# Design review: a minibinder against a DUF7684 family protein

Target, a DUF7684 family protein from uncultured Tateyamaria sp.: MTELHYLHVPTDTPVIFPLELDVFRCLLILDRTVSDEFQWELSKQLVAEGCLYAMAWGENCSSWDDSIDDANILEFVDHQIPAERYVMTTWHPNETLEEALRYAKYDSTLSYDDRRLEQLLILDFSQRERQAELKMMFAKVS

Starting binder, 71 residues: MNEQLEFVMKQIQDALNNKPPKQAKQKSYSLIKKLVAGVDPDELSEEDRKKYDKLIEYFEELKEYVEKLNQ

The predicted pose of the binder on its target:
């Protein structure tokens, strides 16, 4: 069962993650371009806060994948990432939002961690708040 | 076997077996990128170096795929 969390990120303002997050999966809905500094700081924050699977959909999604991978590497001495801190990343060009949500629901699993990653954080970069809409879409994808 | 190399090889095999083809290649790309960042090939045993070199060959193919995917 997926525990869904939502944060609306309409501007490049520092993000505060819910305190109840432990280890989690993240879907980034990138409906806008952000500054390089914001992308880097948020990438470091995701890794530091316990993200183990990041899925990027939307504008410049491959650059977000690279930024999160780089943050994962640079957090550790000699760039030796411990297995339990490894962040799996994918980016989703040429997909609909429904296809990205379907991937998050069914395919964003880790083979090396016996604990289920039940917490999914949606970071929504669009100009309007869409929590109810996205929760409905997530429930309906099959 | 080197621990990072073993982890990466197992994760690539899992992705190839269990994930949609596009995402399996993306995960393989990211896995090998991080392997290259963390492993000095000159410190690997002869056996591990052969495995590493095959992953590097695959990585070069994946770079081309990733460039096309991002266009």
């Amino acid at each position: 069962m997926t525990e869904l969390h939502y944060l609306h990120v309409p501007t490049d303002t520092p993000v505060i993650f819910p305190l109840e997050l432990d280890v989690f999966r993240c879907l980034l809905i990138l409906d806008r371009t952000v500054s390089d500094e914001f992308q880097w700081e948020l990438s470091k924050q995701l890794v530091a806060e316990g993200c183990l699977y990041a899925m990027a959909w939307g504008e410049n999604c491959s650059s977000w994948d690279d930024s999160i991978d780089d943050a994962n590497i640079l957090e550790f001495v000699d760039h030796q990432i411990p297995a339990e801190r490894y962040v799996m990343t994918t980016w989703h060009p040429n997909e609909t939002l429904e296809e990205a949500l379907r991937y998050a629901k069914y395919d964003s699993t880790l083979s090396y961690d016996d604990r289920r990653l039940e917490q999914l954080l949606i970071l929504d970069f669009s100009q309007r708040e869409r929590q109810a809409e996205l929760k409905m879409m997530f429930a309906k994808v099959s | 076997m080197n621990e990072q190399l073993e982890f990466v090889m197992k994760q690539i095999q899992d992705a190839l077996n269990n994930k949609p083809p596009k995402q399996a290649k993306q995960k393989s790309y990211s896995l090998i990128k991080k392997l290259v960042a963390g492993v000095d090939p000159d410190e690997l045993s002869e056996e591990d170096r052969k495995k590493y070199d095959k992953l590097i060959e695959y990585f070069e193919e994946l770079k081309e795929y990733v460039e096309k995917l991002n266009q």

The site centered on a target strand running from M88 to W91. Around it lay an acidic helix carrying D65, D66 and D69, a loop containing Q80 and Y86, and a stretch including H92, E95, Y103 and D107. The binder laid its second helix across this surface, with further contacts from helices 1 and 3 and the loop before helix 2.

All structures and binding outcomes here were predicted by computer, not measured. Each round changed the best design so far, called the baseline.

## Round 1: Q23S + L31F + A37V

Predicted affinity was far lower with Q23S + L31F + A37V, and the starting design remained the baseline. Binder Q23 had rested against target T90, H92 and Y103 and hydrogen-bonded to E95, while binder L31 and A37 had met target Y86 and I73, respectively. Serine may have been too short to replace glutamine, but the variant could not be placed reliably, and no single change could be blamed.

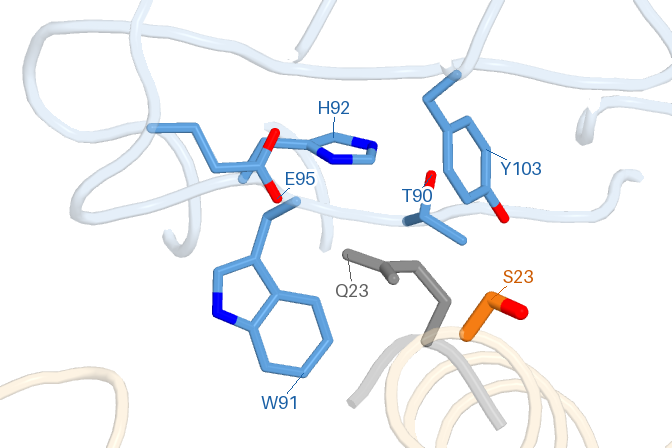
Q23S near target T90, H92, E95 and Y103, with the old side chain gray, the new one orange and target residues blue. Throughout, dashed lines are the polar contacts of just the one model drawn; the text goes by what most predictions agree on, which may be fewer bonds.

## Round 2: V66I

The calculation disfavored V66I, so valine stayed. Both side chains at this helix 3 position lay against target W91. The extra carbon may have fitted less comfortably beside the ring, though the contacts did not explain the loss.

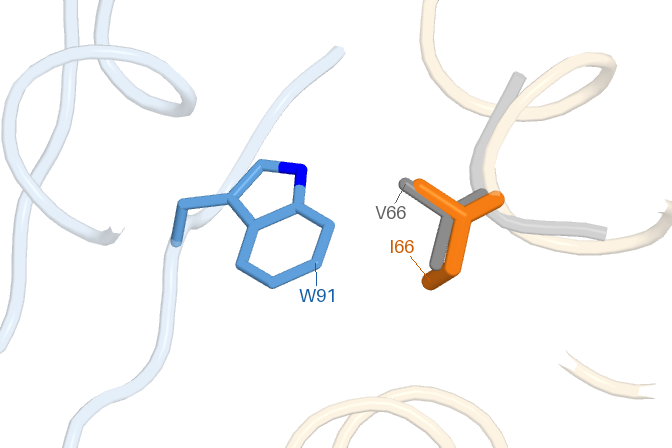
V66I beside target W91.

## Round 3: D14E

D14E gave higher predicted affinity and entered the baseline. In helix 1, aspartate had both touched and hydrogen-bonded to target S111; glutamate kept only the packing. Elsewhere, binder Y29 gained contact with target W91. Glutamate's greater preference for helices may have helped, since the local contacts offered no reason for the gain.

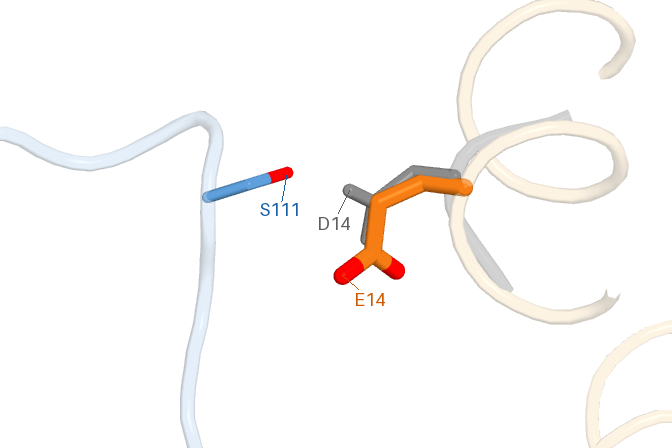
D14E beside target S111.

## Round 4: Q4M + E14D + K22E

Q4M + E14D + K22E was strongly disfavored and was dropped. Binder position 4 moved from target Q80 to Y86, and the return to aspartate restored the hydrogen bond to target S111. Binder K22 had formed a salt bridge with target E95 and bonded to the P93 backbone, whereas glutamate held no stable contact. Repulsion from target E95 was a plausible cost, alongside the reversal of round 3.

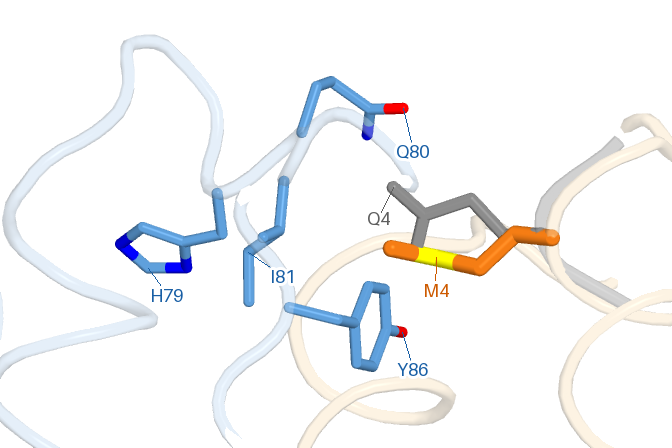
Q4M among target H79, Q80, I81 and Y86.

## Round 5: K19Y + K22R + L31I

With K19Y + K22R + L31I, predicted affinity was higher, and all three were carried forward. In the binder loop, Y19 kept lysine's hydrogen bond to the target D107 backbone and added packing against Y103 and D107. Binder R22 preserved the salt bridge to target E95 but not the bond to P93. Position 31 shifted from target Y86 to M88, and binder L69 left target W91. The broader loop contact may have helped, but the changes were not separated.

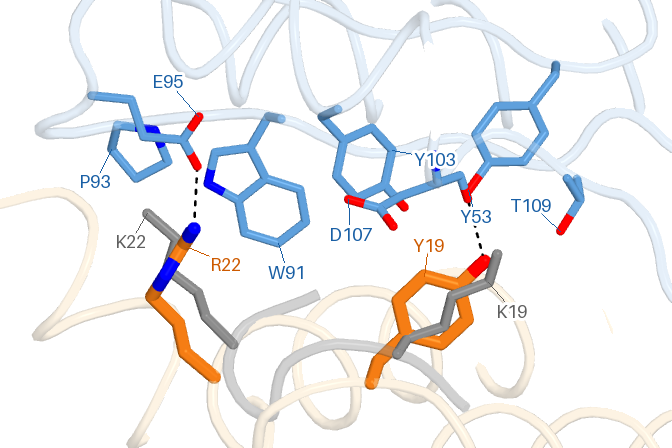
K19Y and K22R near target P93, E95, Y103 and D107.

## Round 6: Q11I + K33R + G38P

Q11I + K33R + G38P lowered predicted affinity sharply and was discarded. Binder Q11 had hydrogen-bonded to target S111, binder K33 had paired with target D66 and D70, and the binder G38 backbone had bonded to target Q80. Isoleucine has no polar side chain, and proline restricts the backbone and removes its amide hydrogen. Either could have mattered, but no trustworthy complex emerged to show it.

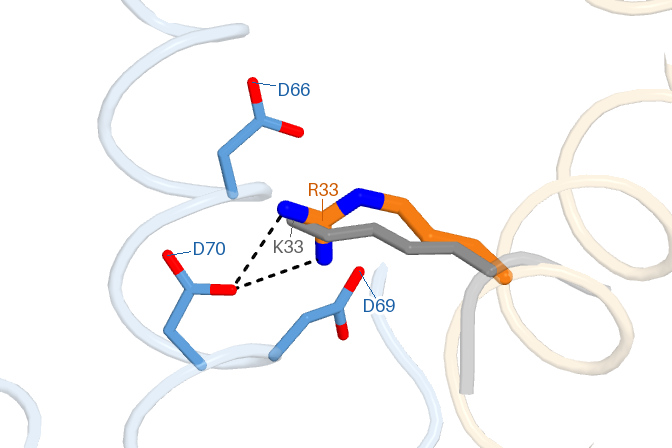
K33R near target D66, D69 and D70.

## Round 7: E3K + Y19K + K27I

The calculation favored E3K + Y19K + K27I, which became the baseline. Binder position 3 had no lasting target contact before or after. The restored K19 gave up tyrosine's packing but added hydrogen bonds to target T109, while binder P20 settled against target Y103 and D107. At position 27, lysine had bonded to target Y53 and touched T90; isoleucine covered both M88 and T90. A nonpolar side chain probably suited this face of the strand, although its contribution was not isolated.

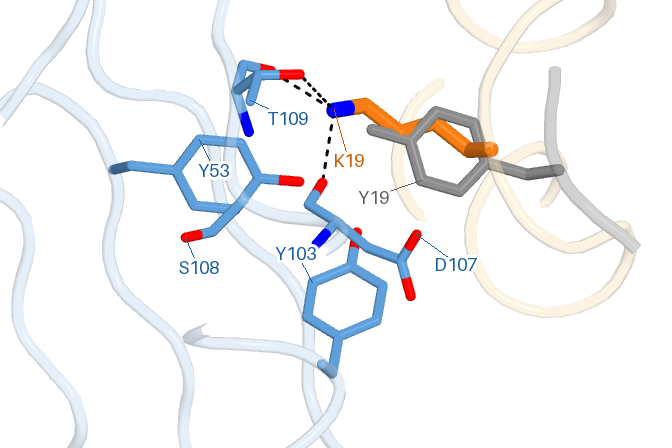
Y19K near target Y103, D107 and T109.

## Round 8: K34R + L69Y + N70S

Predicted affinity fell with K34R + L69Y + N70S, and none was kept. Binder R34 retained lysine's contacts, including the salt bridge to target D69, and added a hydrogen bond to target Y86. In helix 3, L69 had packed against target W91 and P93, and binder N70 had bonded to target W91; their replacements only grazed the surface. That looser fit may have outweighed the added bond.

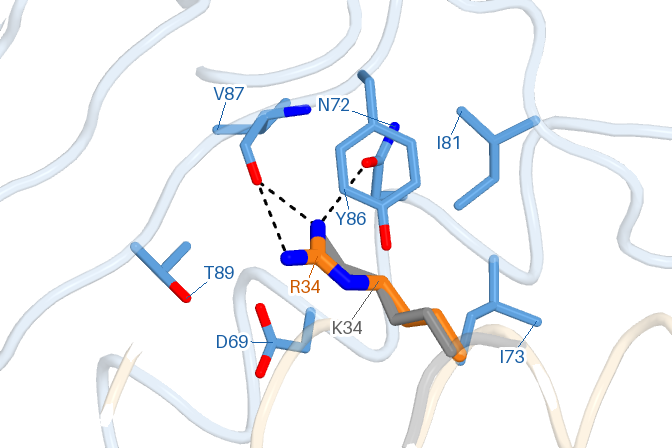
K34R among target D69, N72, I73, Y86 and V87.

## Round 9: I27L

I27L left predicted affinity essentially unchanged, and isoleucine stayed. Both isomers covered target M88 and T90, suggesting that this patch accepted either branching pattern in an aliphatic side chain of this size.

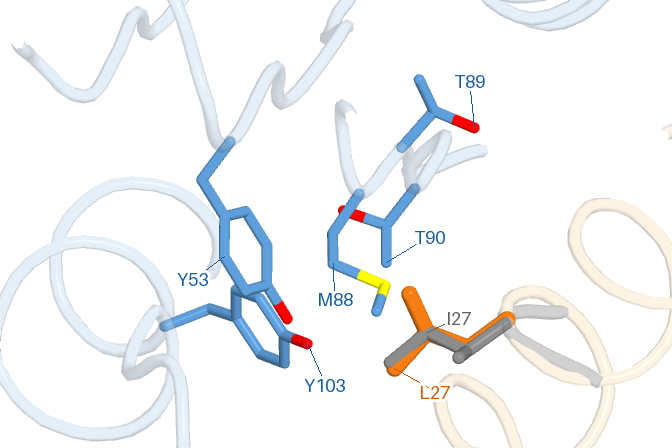
I27L beside target M88 and T90.

## Round 10: F7I

F7I was neither favored nor disfavored and was not adopted. Like phenylalanine, isoleucine reached target A83 and Y86 from helix 1. Other contacts shifted both ways: binder Q4 gained a hydrogen bond to target Y86, while binder I31 lost contact with it. An aromatic ring appeared unnecessary at position 7.

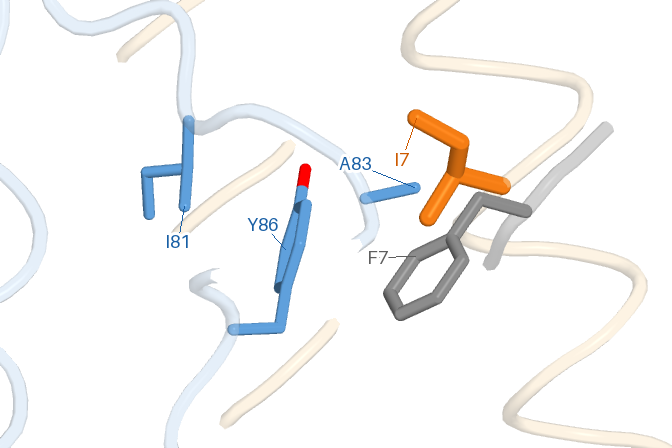
F7I near target I81, A83 and Y86.

## Round 11: Q23R + I27H + I31Y

Q23R + I27H + I31Y gave much lower predicted affinity, leaving the baseline in place. The original helix 2 residues had together covered target Y86, M88, T90, H92 and Y103. Three bulkier, polar replacements may have crowded this face, but the modelled arrangement was too uncertain to assign new contacts.

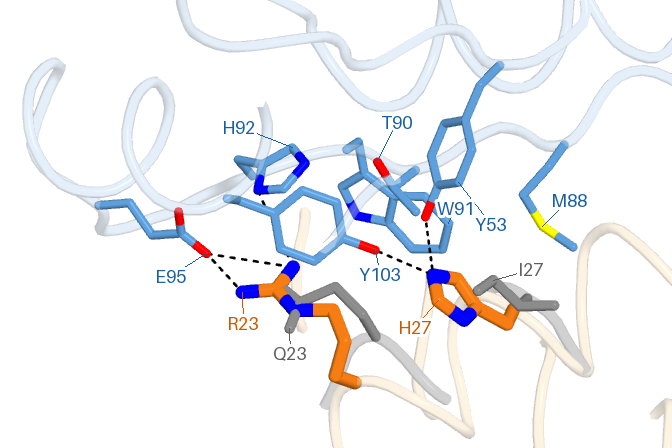
I27H and Q23R near target M88, T90, H92 and E95.

## Round 12: K19L + Q23R + I31W

The calculation strongly disfavored K19L + Q23R + I31W, and the set was dropped. Leucine lost the binder loop's hydrogen bonds to target D107 and T109. Binder R23 kept glutamine's packing, formed a salt bridge with target E95, and bonded to target H92 and the W91 backbone. Binder W31 extended beyond target Y86 to M88 and Y112. The loosened loop may have cost more than these additions supplied, as binder P20 also left target Y103.

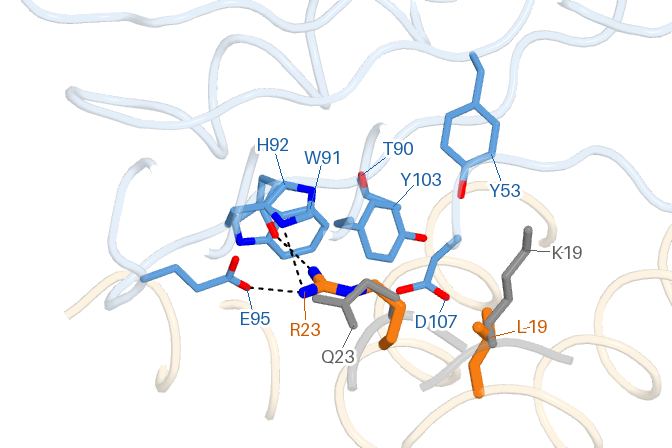
Q23R and K19L near target H92, E95, Y103 and D107.

## Round 13: Q23R + I31Y + I32Y

Predicted affinity was far lower for Q23R + I31Y + I32Y, so the baseline held. Binder R23 paired with target E95 but no longer packed against T90. Binder Y31 added target M88 to the existing Y86 contact, and position 32 had no stable target contact in either form. Although unchanged, binder K19 lost its bonds to target T109 and binder P20 left target Y103, again suggesting a disturbed loop.

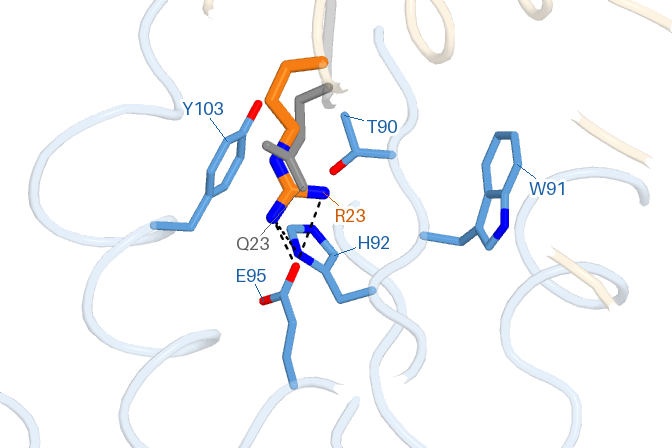
Q23R among target T90, H92, E95 and Y103.

## Round 14: Q23R

Q23R alone was heavily disfavored, and glutamine stayed. Arginine replaced the hydrogen bond to target E95 with a salt bridge and added bonds to target H92 and the W91 backbone. However, binder P20 lost target Y103 and D107, and binder I27 lost target M88. The longer side chain probably made its bonds at the expense of neighboring packing. This change could have accounted for the losses in rounds 11 to 13, so those rounds said little about its companions.

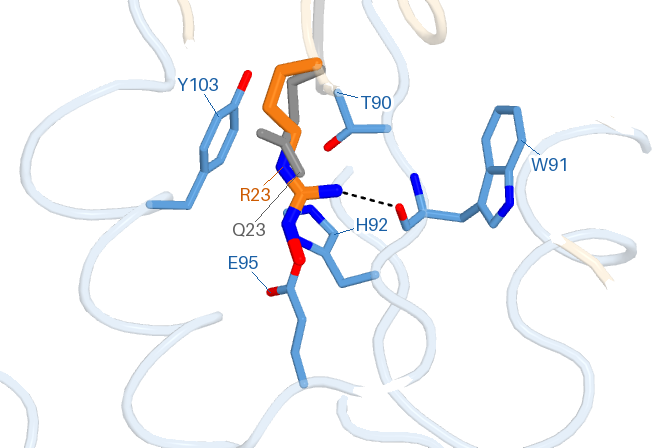
Q23R beside target W91, H92, E95 and Y103.

## Round 15: I31F

With I31F, predicted affinity was about level, and isoleucine was retained. Phenylalanine kept the contact with target Y86 and added M88, while binder S30 lost its bond to target D65 and binder K33 traded target D69 for D70. The ring was tolerated here, which made it a less likely cause of the round 1 loss, although that baseline differed.

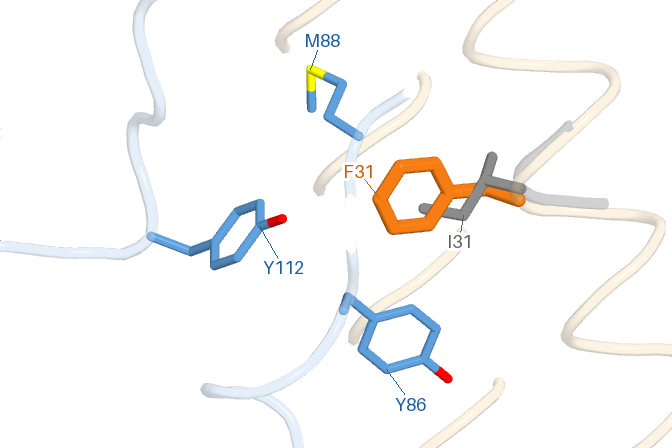
I31F near target Y86, M88 and Y112.

## Round 16: Q26R

Q26R lowered predicted affinity and was not kept. Arginine preserved glutamine's packing and backbone hydrogen bond at target W91, and added contact with P93 and a salt bridge to E95. Binder I27, however, lost target M88. As in round 14, a new charge pair may have come at the cost of fit along the strand.

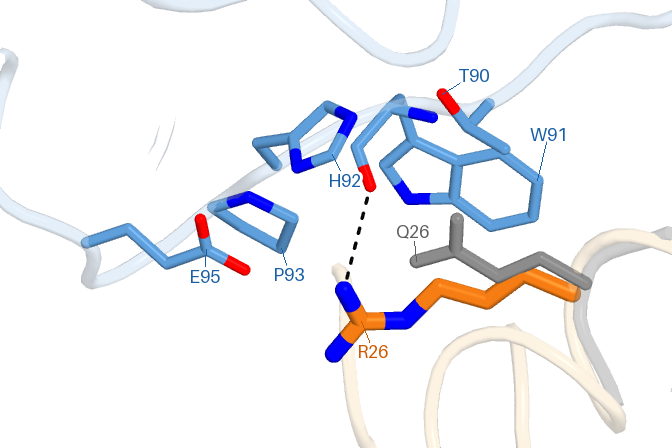
Q26R near target W91, P93 and E95.

## Round 17: Q11V + P20V + S30A

Q11V + P20V + S30A was strongly disfavored and was discarded. Binder Q11 had only brushed target M88, binder P20 had rested on target Y103 and D107, and binder S30 had hydrogen-bonded to target D65, D69 and T89. Losing the serine hydroxyl or proline's rigidity could each have been costly, but the variant gave no dependable structure for comparison.

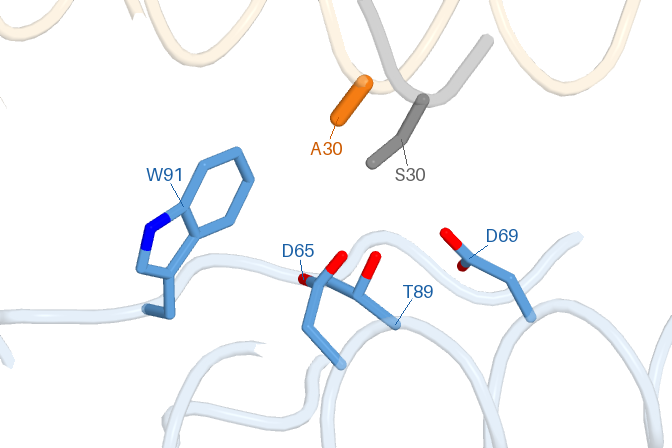
S30A among target D65, D69, T89 and W91.

## Final design: E3K + D14E + K22R + K27I + L31I

The best design was the baseline set in round 7: MNKQLEFVMKQIQEALNNKPPRQAKQISYSIIKKLVAGVDPDELSEEDRKKYDKLIEYFEELKEYVEKLNQ

Its predicted affinity was far higher than that of the starting binder, and its interface was modelled with confidence.

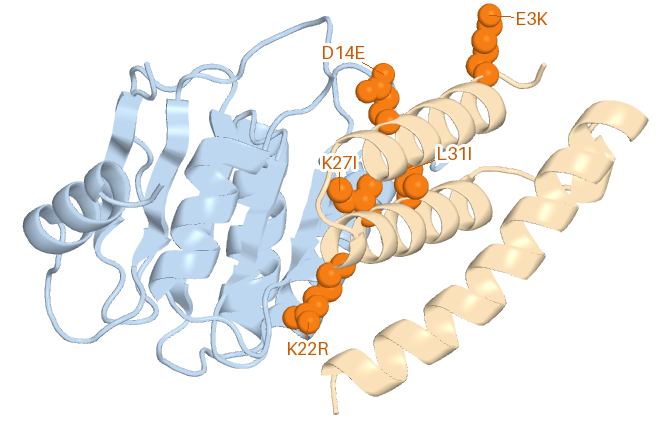
The final complex, with the target pale blue, the binder pale orange and side chains that differ from the start as orange spheres.

## What this target wants from a binder

The predictions favored a close fit of binder helix 2 along the target strand, with glutamine at 23 and 26 and isoleucine or leucine at 27. Position 31 accepted isoleucine or phenylalanine near target Y86, as did position 7. Binder S30, K33 and K34 supplied a hydroxyl and positive charges to the target's acidic helix, though none was changed alone.

At the edges, the best-predicted design used binder K19 for hydrogen bonds to target D107 and T109, and binder P20 for packing on target Y103 and D107. Binder V66, L69 and N70 gathered around target W91, and glutamate was preferred to aspartate at binder position 14.

The clearest change to avoid was Q23R, followed by Q26R and V66I. K22E, K19L, S30A and G38P were suspect, but appeared only in disfavored combinations. Overall, the calculation appeared to favor preserving the packing around target M88 and Y103 over adding salt bridges to target E95.